The starting design was an antibody Fv modelled against the addiction module toxin RelE, from Bacteria candidate phyla.

Target: MIRVFTIQYHPGAIKDLKKISIQWQVKIKRAIKDLCSNPYRGKKLQGELDNLYAIRIWPYRVIYKIHKQEIKIIILHIGHRQGVYS

Starting design: VH: QVQLQQSGGGSVKPGGSLKLSCSASGFTYVIYVQSWVRQTPEKRLEWVASMLSEDRIFYPDTVKGRFTISRDTVKNIVYLQMSSLRSEDTAMYYCVRTAGFRDYWGQGTTVTVSS VL: DVLLTQTPLSLPVSLGEQASISCRSSQSVQASDEYNYFEWYLQKPGQSPKLLIYKISNRASGVPDRFSGSGSGTDFTLKISRVEAEDLGIYYCFQVLGLTQTFGGGTKLEIK

Folding the sequences together gives this model.
């Protein structure tokens, strides 16, 4: 049958999320939830690693990896856009 | 324990309508695909509807415009509204939920369309 | 239009024998990053269908390792290394292509 992806948080992403205000945590979690049915909506990141993507919830960015064979998304990093580039 | 309990089947004349129901219990995934699959008397399996999200609903051409999938997330019930029924719609109808590589099937509900 | 052709339609076997079921797609299973994949289902007598194999070769939860899936392009195979009585039923291949979902015609596995 057609399937949606499940979400797993890397420990670092859990720590990142706890540093963010509750109001923004709700918005970020909603955007992450939407990835389950649309995992490729994010911008594919250039680099050495395959299947690395980002979505923006201004002023934050979520970096995630797609594991196609396990039908799973791993949330790697959640950060303020200014802090992520600095 | 996850259970999908189906109801609402029966016999109707060609051109008639039926609404199938699928009630879930013990299902803890918040994000899932809801689908309907039918099995003909010849034991062929046919996909008839999928809801990936409220905005992403898909049907094969064989039922498009006649069948409508919907859900009540408060009651945890999924529906298949069938209209303009034909004899070839006679089948056992299964509701199916998927999350990742996991799938759950209801027990099936028989629909018979005959003159 | 995608057609999945299963062979054989009926497969009589003795307990402990190997069984092999073929599925051919009319269109190649292309490596899409979104929803394109290939699966096998078993429907035992009096039961709903159950997932056996997803993504061509991955066994679903609780599926014994005597079941294996393989293939690429248009040609796919399900093998059962040592058939047991609980393996009897109808086997279906299944493909998702461009959000269209298609089942094969079925192969009935039965005891000689």
């Amino acid at each position: 049958m057609i399937r949606v992806f499940t979400i797993q948080y890397h420990p670092g992403a859990i720590k990142d999320l706890k540093k963010i205000s509750i109001q923004w945590q709700v918005k970020i979690k909603r955007a992450i939830k939407d990835l389950c049915s649309n995992p490729y909506r994010g911008k594919k990141l250039q680099g050495e690693l395959d299947n690395l993507y980002a979505i923006r919830i201004w002023p934050y960015r979520v970096i995630y990896k797609i594991h196609k064979q396990e039908i799973k998304i791993i949330i790697l990093h959640i950060g303020h856009r200014q802090g992520v580039y600095s | 324990q996850v259970q999908l309990q189906q109801s609402g089947g029966g016999s109707v004349k060609p051109g008639g309508s039926l609404k199938l129901s699928c009630s879930a219990s013990g299902f803890t995934y918040v994000i899932y695909v809801q689908s309907w699959v039918r099995q003909t008397p010849e034991k062929r399996l046919e996909w008839v509807a999928s809801m990936l999200s409220e905005d992403r609903i898909f049907y094969p051409d064989t039922v498009k415009g006649r069948f409508t999938i919907s859900r009540d997330t408060v009651k945890n019930i999924v529906y298949l509204q069938m209209s303009s029924l034909r004899s070839e719609d006679t089948a056992m109808y299964y509701c199916v939920r998927t999350a990742g590589f996991r799938d759950y099937w209801g027990q099936g509900t028989t629909v018979t369309v005959s003159s | 239009d995608v057609l999945l052709t299963q062979t054989p339609l009926s497969l009589p076997v003795s307990l402990g024998e190997q069984a092999s079921i073929s599925c051919r797609s009319s269109q190649s299973v292309q490596a899409s990053d979104e929803y394109n994949y290939f699966e096998w289902y078993l429907q035992k007598p009096g039961q709903s269908p159950k997932l056996l194999i997803y993504k061509i070769s991955n066994r679903a939860s609780g599926v014994p390792d005597r079941f294996s899936g393989s293939g690429s392009g248009t040609d796919f195979t399900l093998k059962i290394s040592r058939v047991e009585a609980e393996d009897l039923g109808i086997y279906y291949c299944f493909q998702v292509l461009g959000l269209t979902q298609t089942f094969g015609g079925g192969t009935k596995l039965e005891i000689k």

Numbering is sequential along each chain. All structures and outcomes here came from computation, and no affinity was measured.

The Fv clasped the target's N-terminus between its chains. Target Met1 lay among framework side chains, Ile2 touched both chains, and Arg3 formed a salt bridge with light-chain Glu39. Heavy-chain CDR-H1 reached the target helix bearing Lys33 and Cys36, while light-chain CDR-L2 met target Lys68, Gln69 and Ile71.

## Mutant 1

Heavy-chain p.Phe101Pro strengthened the modelled interaction and became the incumbent. In CDR-H3, phenylalanine had made a backbone hydrogen bond to target Arg3. Proline instead packed against target Ile71, as light-chain Tyr54 now did too. Its compact, rigid ring probably suited this hydrophobic spot.

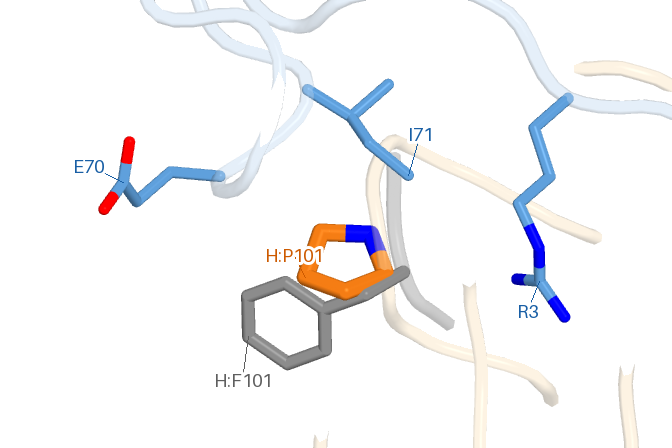
Heavy-chain p.Phe101Pro near target Arg3, Glu70 and Ile71, with the old side chain gray, the new one orange and target residues blue. Here and below, any dashes link polar atoms that lie close in one sampled model; only those that persist from model to model count as bonds in the text.

## Mutant 2

Heavy-chain p.Val96Phe/p.Gly100Tyr with light-chain p.Tyr54Asn came out far behind in the prediction, and the complex could not be placed reliably. Gly100 had hydrogen-bonded through its backbone to target Arg3 and Val4, perhaps leaving no room for a side chain. The other swaps disturbed residues beside target Met1 and Ile71, so blame remained uncertain.

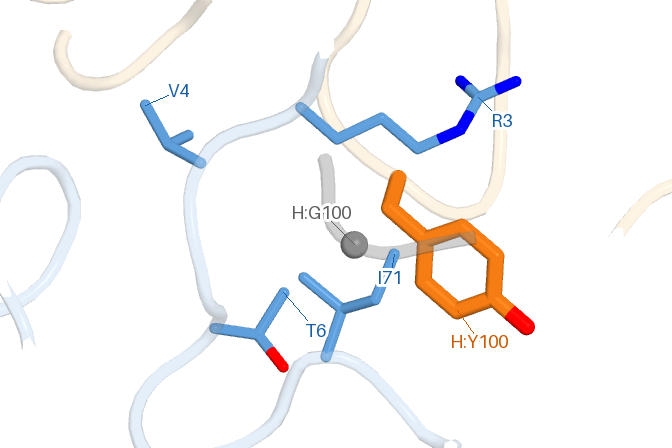
Heavy-chain p.Gly100Tyr with target Arg3, Val4, Thr6 and Ile71.

## Mutant 3

Light-chain p.Tyr37Arg/p.Val96Ile was predicted to be neutral, and the incumbent stayed. Arginine surrendered tyrosine's hydrogen bonds to the backbone of target Met1 and Arg3, while the longer isoleucine packed more fully against target Met1 and Ile2. Loss and gain may have cancelled.

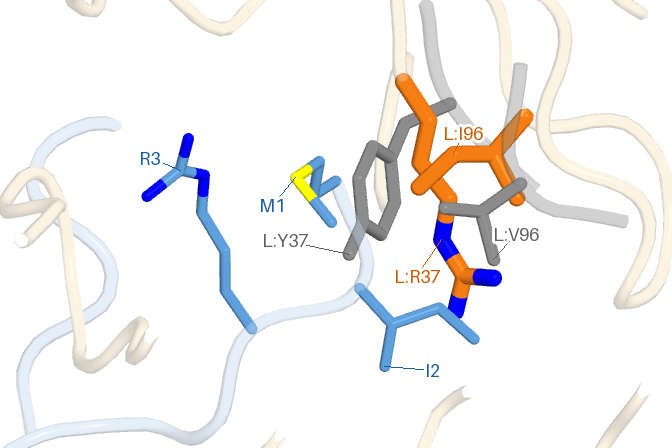
Light-chain p.Tyr37Arg/p.Val96Ile beside target Met1, Ile2 and Arg3.

## Mutant 4

Heavy-chain p.Val30Glu/p.Leu52Phe gave a better predicted binder, and both swaps were kept. Where valine had made no lasting contact, glutamate formed a salt bridge with target Lys33. In CDR-H2, phenylalanine extended leucine's contact with target Ile2 to Val4 and Ser37. Either the charge pairing or the broader ring could have helped.

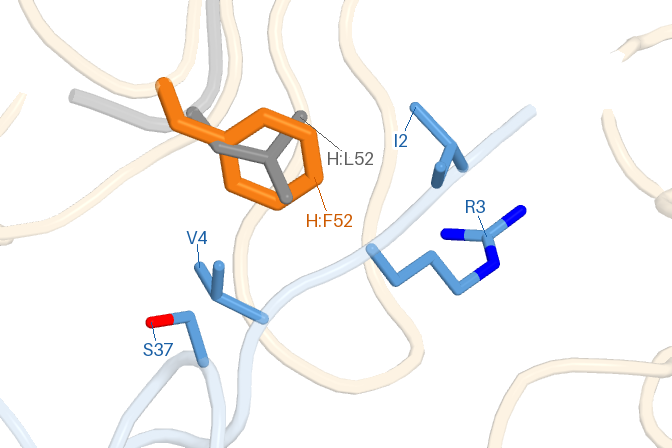
Heavy-chain p.Leu52Phe with target Ile2, Arg3, Val4 and Ser37.

## Mutant 5

With heavy-chain p.Glu30Asp/p.Phe52His and light-chain p.Glu39Trp, the modelled interaction became much weaker. The shorter aspartate missed target Lys33, and histidine retained only target Ile2. Tryptophan lay against target Arg3 but forfeited glutamate's salt bridge to it and hydrogen bond to the Met1 backbone.

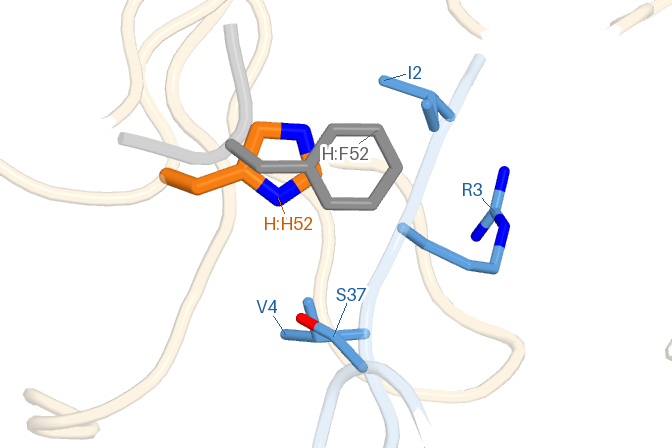
Heavy-chain p.Phe52His with target Ile2, Arg3, Val4 and Ser37.

## Mutant 6

Heavy-chain p.Ile31Gln with light-chain p.Tyr54Trp was predicted to be deleterious. Glutamine touched target Lys33 and Cys36 as isoleucine had, but with a more polar surface. Tryptophan spread across target Gln69, Glu70 and Ile71, yet lost tyrosine's hydrogen bond to the Gln69 backbone. Wider coverage apparently failed to compensate.

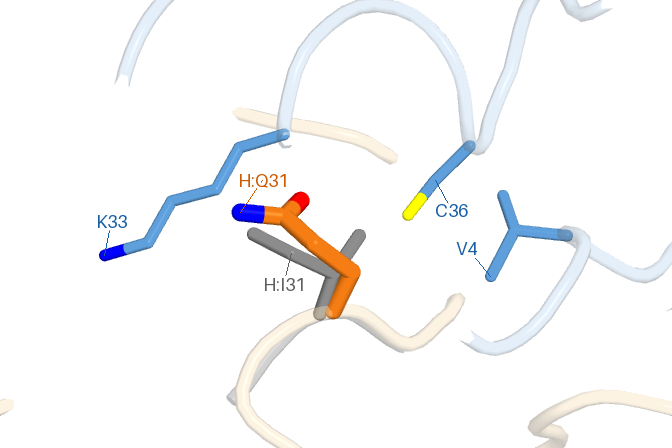
Heavy-chain p.Ile31Gln near target Val4, Lys33 and Cys36.

## Mutant 7

Heavy-chain p.Ile31Tyr/p.Arg56Asn with light-chain p.Tyr35His came out ahead in the prediction and became the incumbent. Tyr31 kept target Lys33 and Cys36 and also reached Ile7, while heavy-chain Phe52 settled against Lys33. The other swaps gave up hydrogen bonds to target Ser37, and heavy-chain Glu30 lost its salt bridge. Aromatic packing plausibly outweighed those losses, although no swap was tested alone.

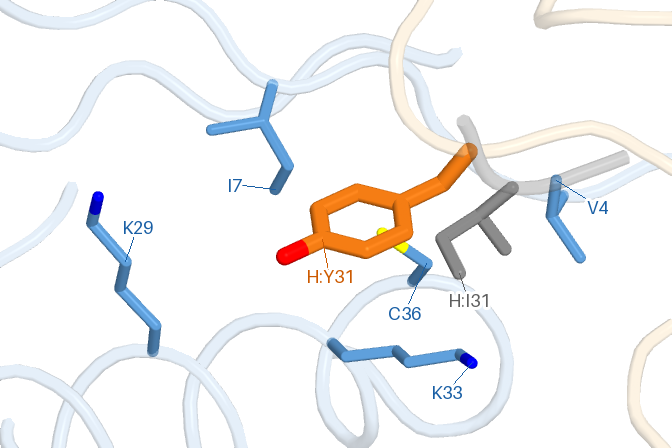
Heavy-chain p.Ile31Tyr among target Val4, Ile7, Lys29, Lys33 and Cys36.

## Mutant 8

For heavy-chain p.Ser35Val with light-chain p.Phe94Leu, the predicted effect was negative. Valine touched target Met1 more firmly than serine had, and leucine preserved phenylalanine's contact there. However, heavy-chain Val37, Tyr31 and Phe52 lost target Met1, Ile7 and Lys33, respectively, suggesting that repacking around Met1 had shifted the fit.

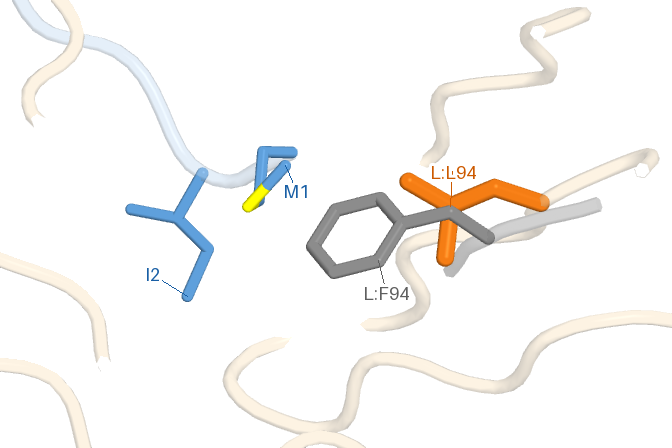
Light-chain p.Phe94Leu beside target Met1 and Ile2.

## Mutant 9

Heavy-chain p.Phe52Pro alone made a far poorer predicted binder. Phenylalanine had spanned target Val4 and Lys33, whereas proline merely grazed Ile2. The lost ring probably mattered, though proline might also have distorted CDR-H2.

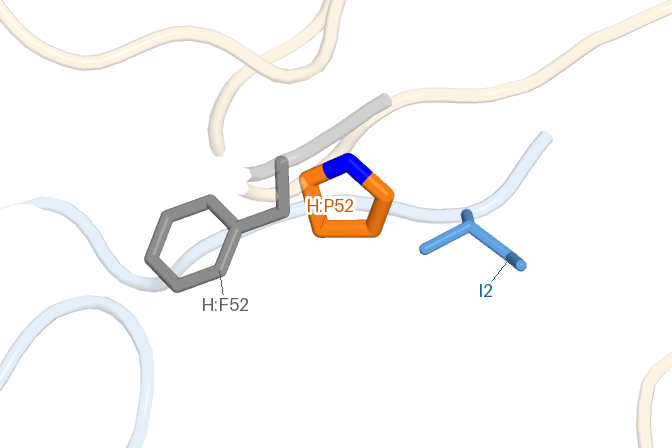
Heavy-chain p.Phe52Pro near target Ile2, with the old binder overlaid on the new pose.

## Mutant 10

Heavy-chain p.Phe52Leu/p.Pro101Tyr with light-chain p.Gln101Gly was predicted to be strongly deleterious. Leucine held target Val4 but released Lys33, and glycine removed glutamine's packing and hydrogen bond at target Ile2. Tyrosine added target Arg3 and Glu70 to proline's Ile71 contact, but its bulk may have displaced light-chain Tyr54, which lost its hydrogen bond.

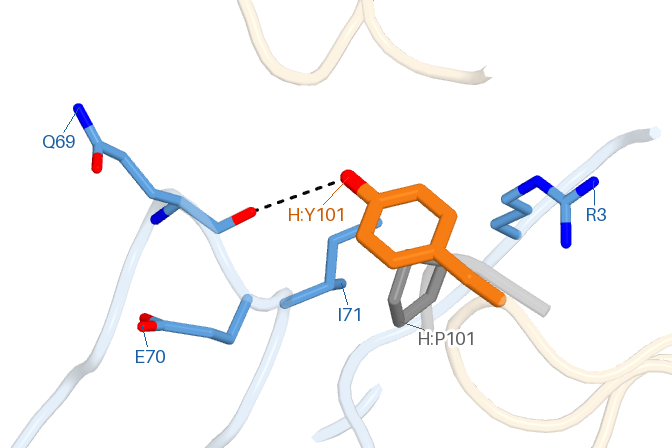
Heavy-chain p.Pro101Tyr with target Arg3, Gln69, Glu70 and Ile71.

## Mutant 11

Light-chain p.Phe94Val/p.Leu99Gly had a positive predicted effect, and both CDR-L3 swaps were carried forward. Valine only brushed target Met1, where phenylalanine had packed, and glycine, like leucine, hardly touched target Ile2. Elsewhere, heavy-chain Val96 and Val33 gained target Met1 and Ile2, respectively, and light-chain Glu34 formed a salt bridge with target Lys68. The benefit seemed indirect, perhaps a resettling of the loop.

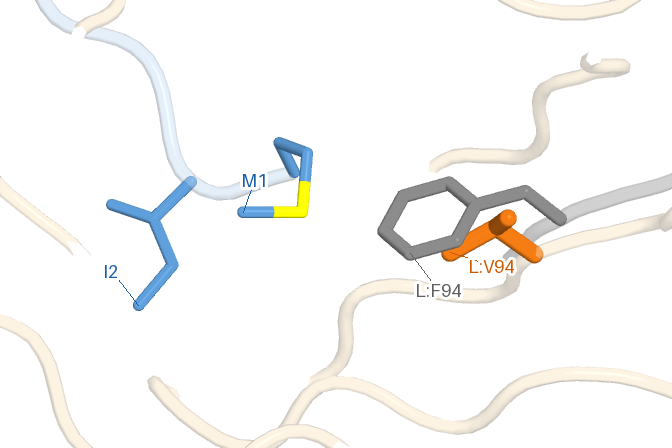
Light-chain p.Phe94Val beside target Met1 and Ile2.

## Mutant 12

Heavy-chain p.Ser50Ala with light-chain p.Ser32Tyr/p.Tyr54Ala greatly weakened the modelled interaction. Position 50 remained marginal to target Ile2. Tyr32 leaned on target Lys68, whose salt bridge with light-chain Glu34 disappeared. Ala54 abandoned both target Gln69 and Ile71, plausibly a major cost.

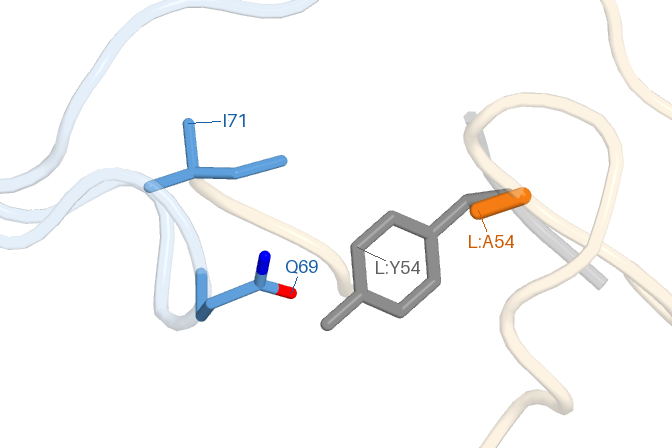
Light-chain p.Tyr54Ala with target Gln69 and Ile71.

## Mutant 13

Heavy-chain p.Tyr29Leu/p.Gly100Ala fell far behind in the prediction and yielded no trustworthy model of the complex. Tyr29 had rested on target Thr6, and Gly100 against the backbone around target Arg3 and Val4. Even a methyl group might have been too much at position 100, although this swap was not isolated.

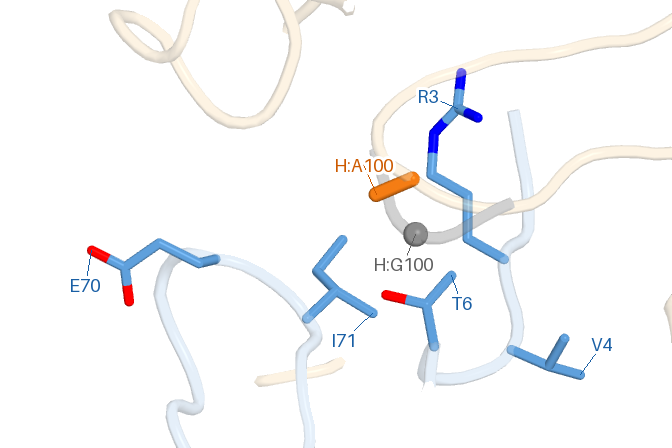
Heavy-chain p.Gly100Ala with target Arg3, Val4, Thr6, Glu70 and Ile71.

## Mutant 14

The predicted effect of light-chain p.Thr100Leu was strongly negative. Neither side chain at this CDR-L3 position held on to the target, so local contacts offered no explanation. Farther away, heavy-chain Tyr31 lost target Ile7 and Phe52 lost target Lys33, hinting at a changed pose.

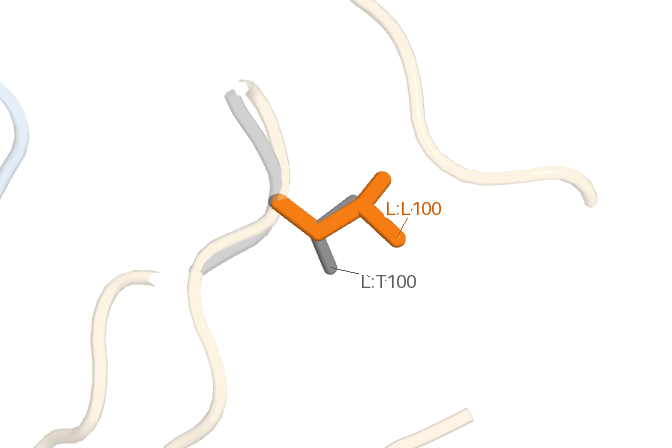
Light-chain p.Thr100Leu, with the old binder overlaid on the new pose and no target residue close enough to draw.

## Mutant 15

Heavy-chain p.Val33Leu/p.Thr98Val with light-chain p.Thr100Leu was a poorer predicted binder than the incumbent. Leu33 kept target Ile2 and Val4 but lost Arg3. Val98 touched target Arg3 but lacked the hydroxyl for threonine's hydrogen bond to the Ile2 backbone. Leu100 again stayed clear of the target; the contacts did not explain why it fared less badly in company.

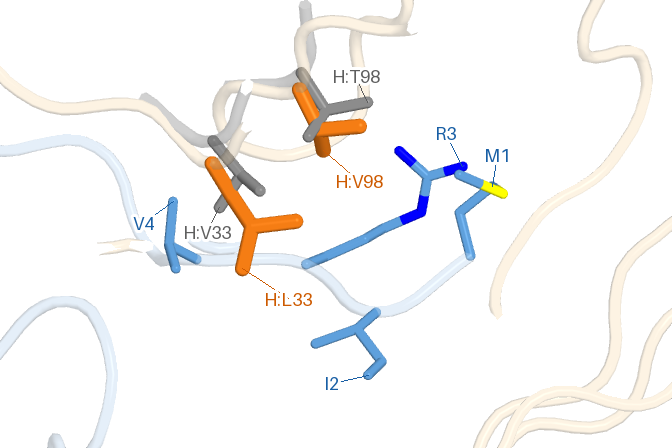
Heavy-chain p.Val33Leu/p.Thr98Val along target Met1, Ile2, Arg3 and Val4.

## Mutant 16

Heavy-chain p.Thr98Val with light-chain p.Gly98Asn weakened the modelled interaction. Valine again traded the hydrogen bond to target Ile2 for packing, here against Met1 and Arg3. Asparagine, like glycine, made no persistent contact, and light-chain Tyr37 lost its hydrogen bonds to the target backbone. That exposed backbone seemed to prefer polar partners.

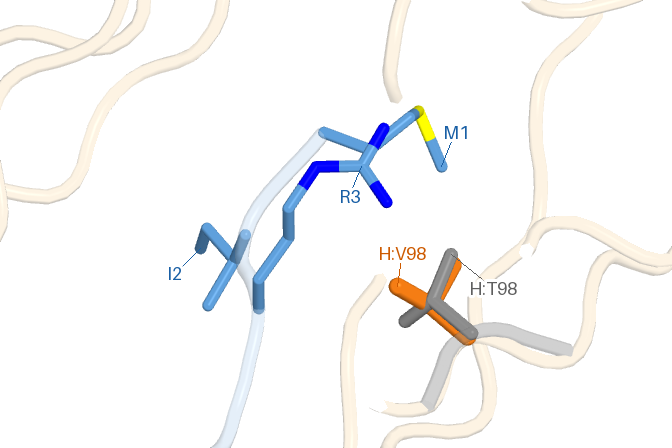
Heavy-chain p.Thr98Val beside target Met1, Ile2 and Arg3.

## Mutant 17

Heavy-chain p.Val33Leu/p.Ala99Glu came out behind in the prediction. Leucine again missed target Arg3, and glutamate, like alanine, only skimmed target Val4 and Thr6. Heavy-chain Tyr29 gained a hydrogen bond to the backbone of target Ile7, but light-chain Tyr37 lost its bonds to target Met1 and Arg3. The larger side chains may have nudged the N-terminus.

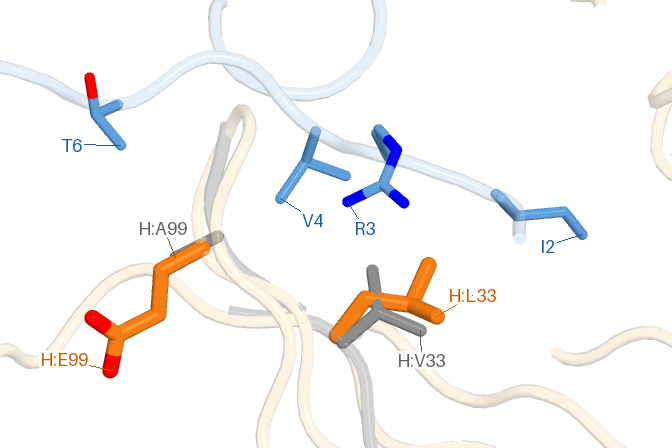
Heavy-chain p.Val33Leu/p.Ala99Glu with target Ile2, Arg3, Val4 and Thr6.

## Mutant 18

Heavy-chain p.Tyr29Asp/p.Ser50His was predicted to be deleterious. Aspartate scarcely reached target Thr6, which tyrosine had covered. Histidine packed against target Ile2 more closely than serine had, but heavy-chain Phe52 lost target Lys33. Extra contact at the N-terminus apparently did not repay the lost aromatic packing.

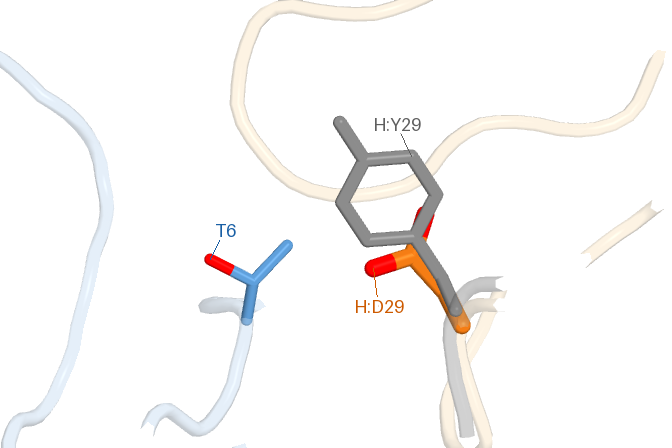
Heavy-chain p.Tyr29Asp near target Thr6.

## What the predictions favored

Mutant 11 was the best overall, a far better predicted binder than the start, with a confidently modelled interface. It carried heavy-chain p.Val30Glu/p.Ile31Tyr/p.Leu52Phe/p.Arg56Asn/p.Phe101Pro and light-chain p.Tyr35His/p.Phe94Val/p.Leu99Gly.

Final design: VH: QVQLQQSGGGSVKPGGSLKLSCSASGFTYEYYVQSWVRQTPEKRLEWVASMFSEDNIFYPDTVKGRFTISRDTVKNIVYLQMSSLRSEDTAMYYCVRTAGPRDYWGQGTTVTVSS VL: DVLLTQTPLSLPVSLGEQASISCRSSQSVQASDEHNYFEWYLQKPGQSPKLLIYKISNRASGVPDRFSGSGSGTDFTLKISRVEAEDLGIYYCVQVLGGTQTFGGGTKLEIK

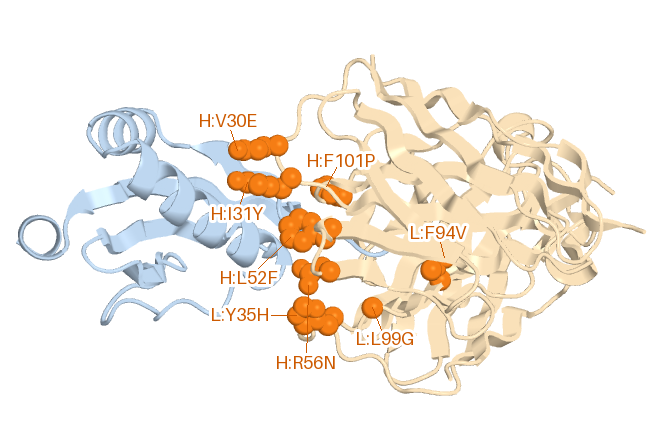
The whole final complex, with the target pale blue, the binder pale orange and side chains that differ from the start as orange spheres.

The predictions favored a close grip on target Met1 through Val4. Valines at heavy-chain 33, 37 and 96 and light-chain 96 supplied compact hydrophobic packing. Heavy-chain Thr98 and Gly100 and light-chain Tyr37 and Gln101 hydrogen-bonded to the target backbone, while light-chain Glu39 and heavy-chain Asp103 paired with target Arg3.

Beside that core, the models preferred aromatic rings: heavy-chain Tyr31 and Phe52 against the target's Lys33 helix, and Tyr29 on target Thr6. Target Ile71 suited heavy-chain Pro101 together with light-chain Tyr54, which also hydrogen-bonded to target Gln69.

The clearest swaps to avoid were heavy-chain p.Phe52Pro and light-chain p.Thr100Leu, each predicted to be strongly deleterious alone. On the less certain evidence of combined swaps, the predictions also disfavored adding a side chain at heavy-chain Gly100, lengthening heavy-chain Val33, removing the hydroxyl of heavy-chain Thr98, or replacing light-chain Glu39 or Tyr54.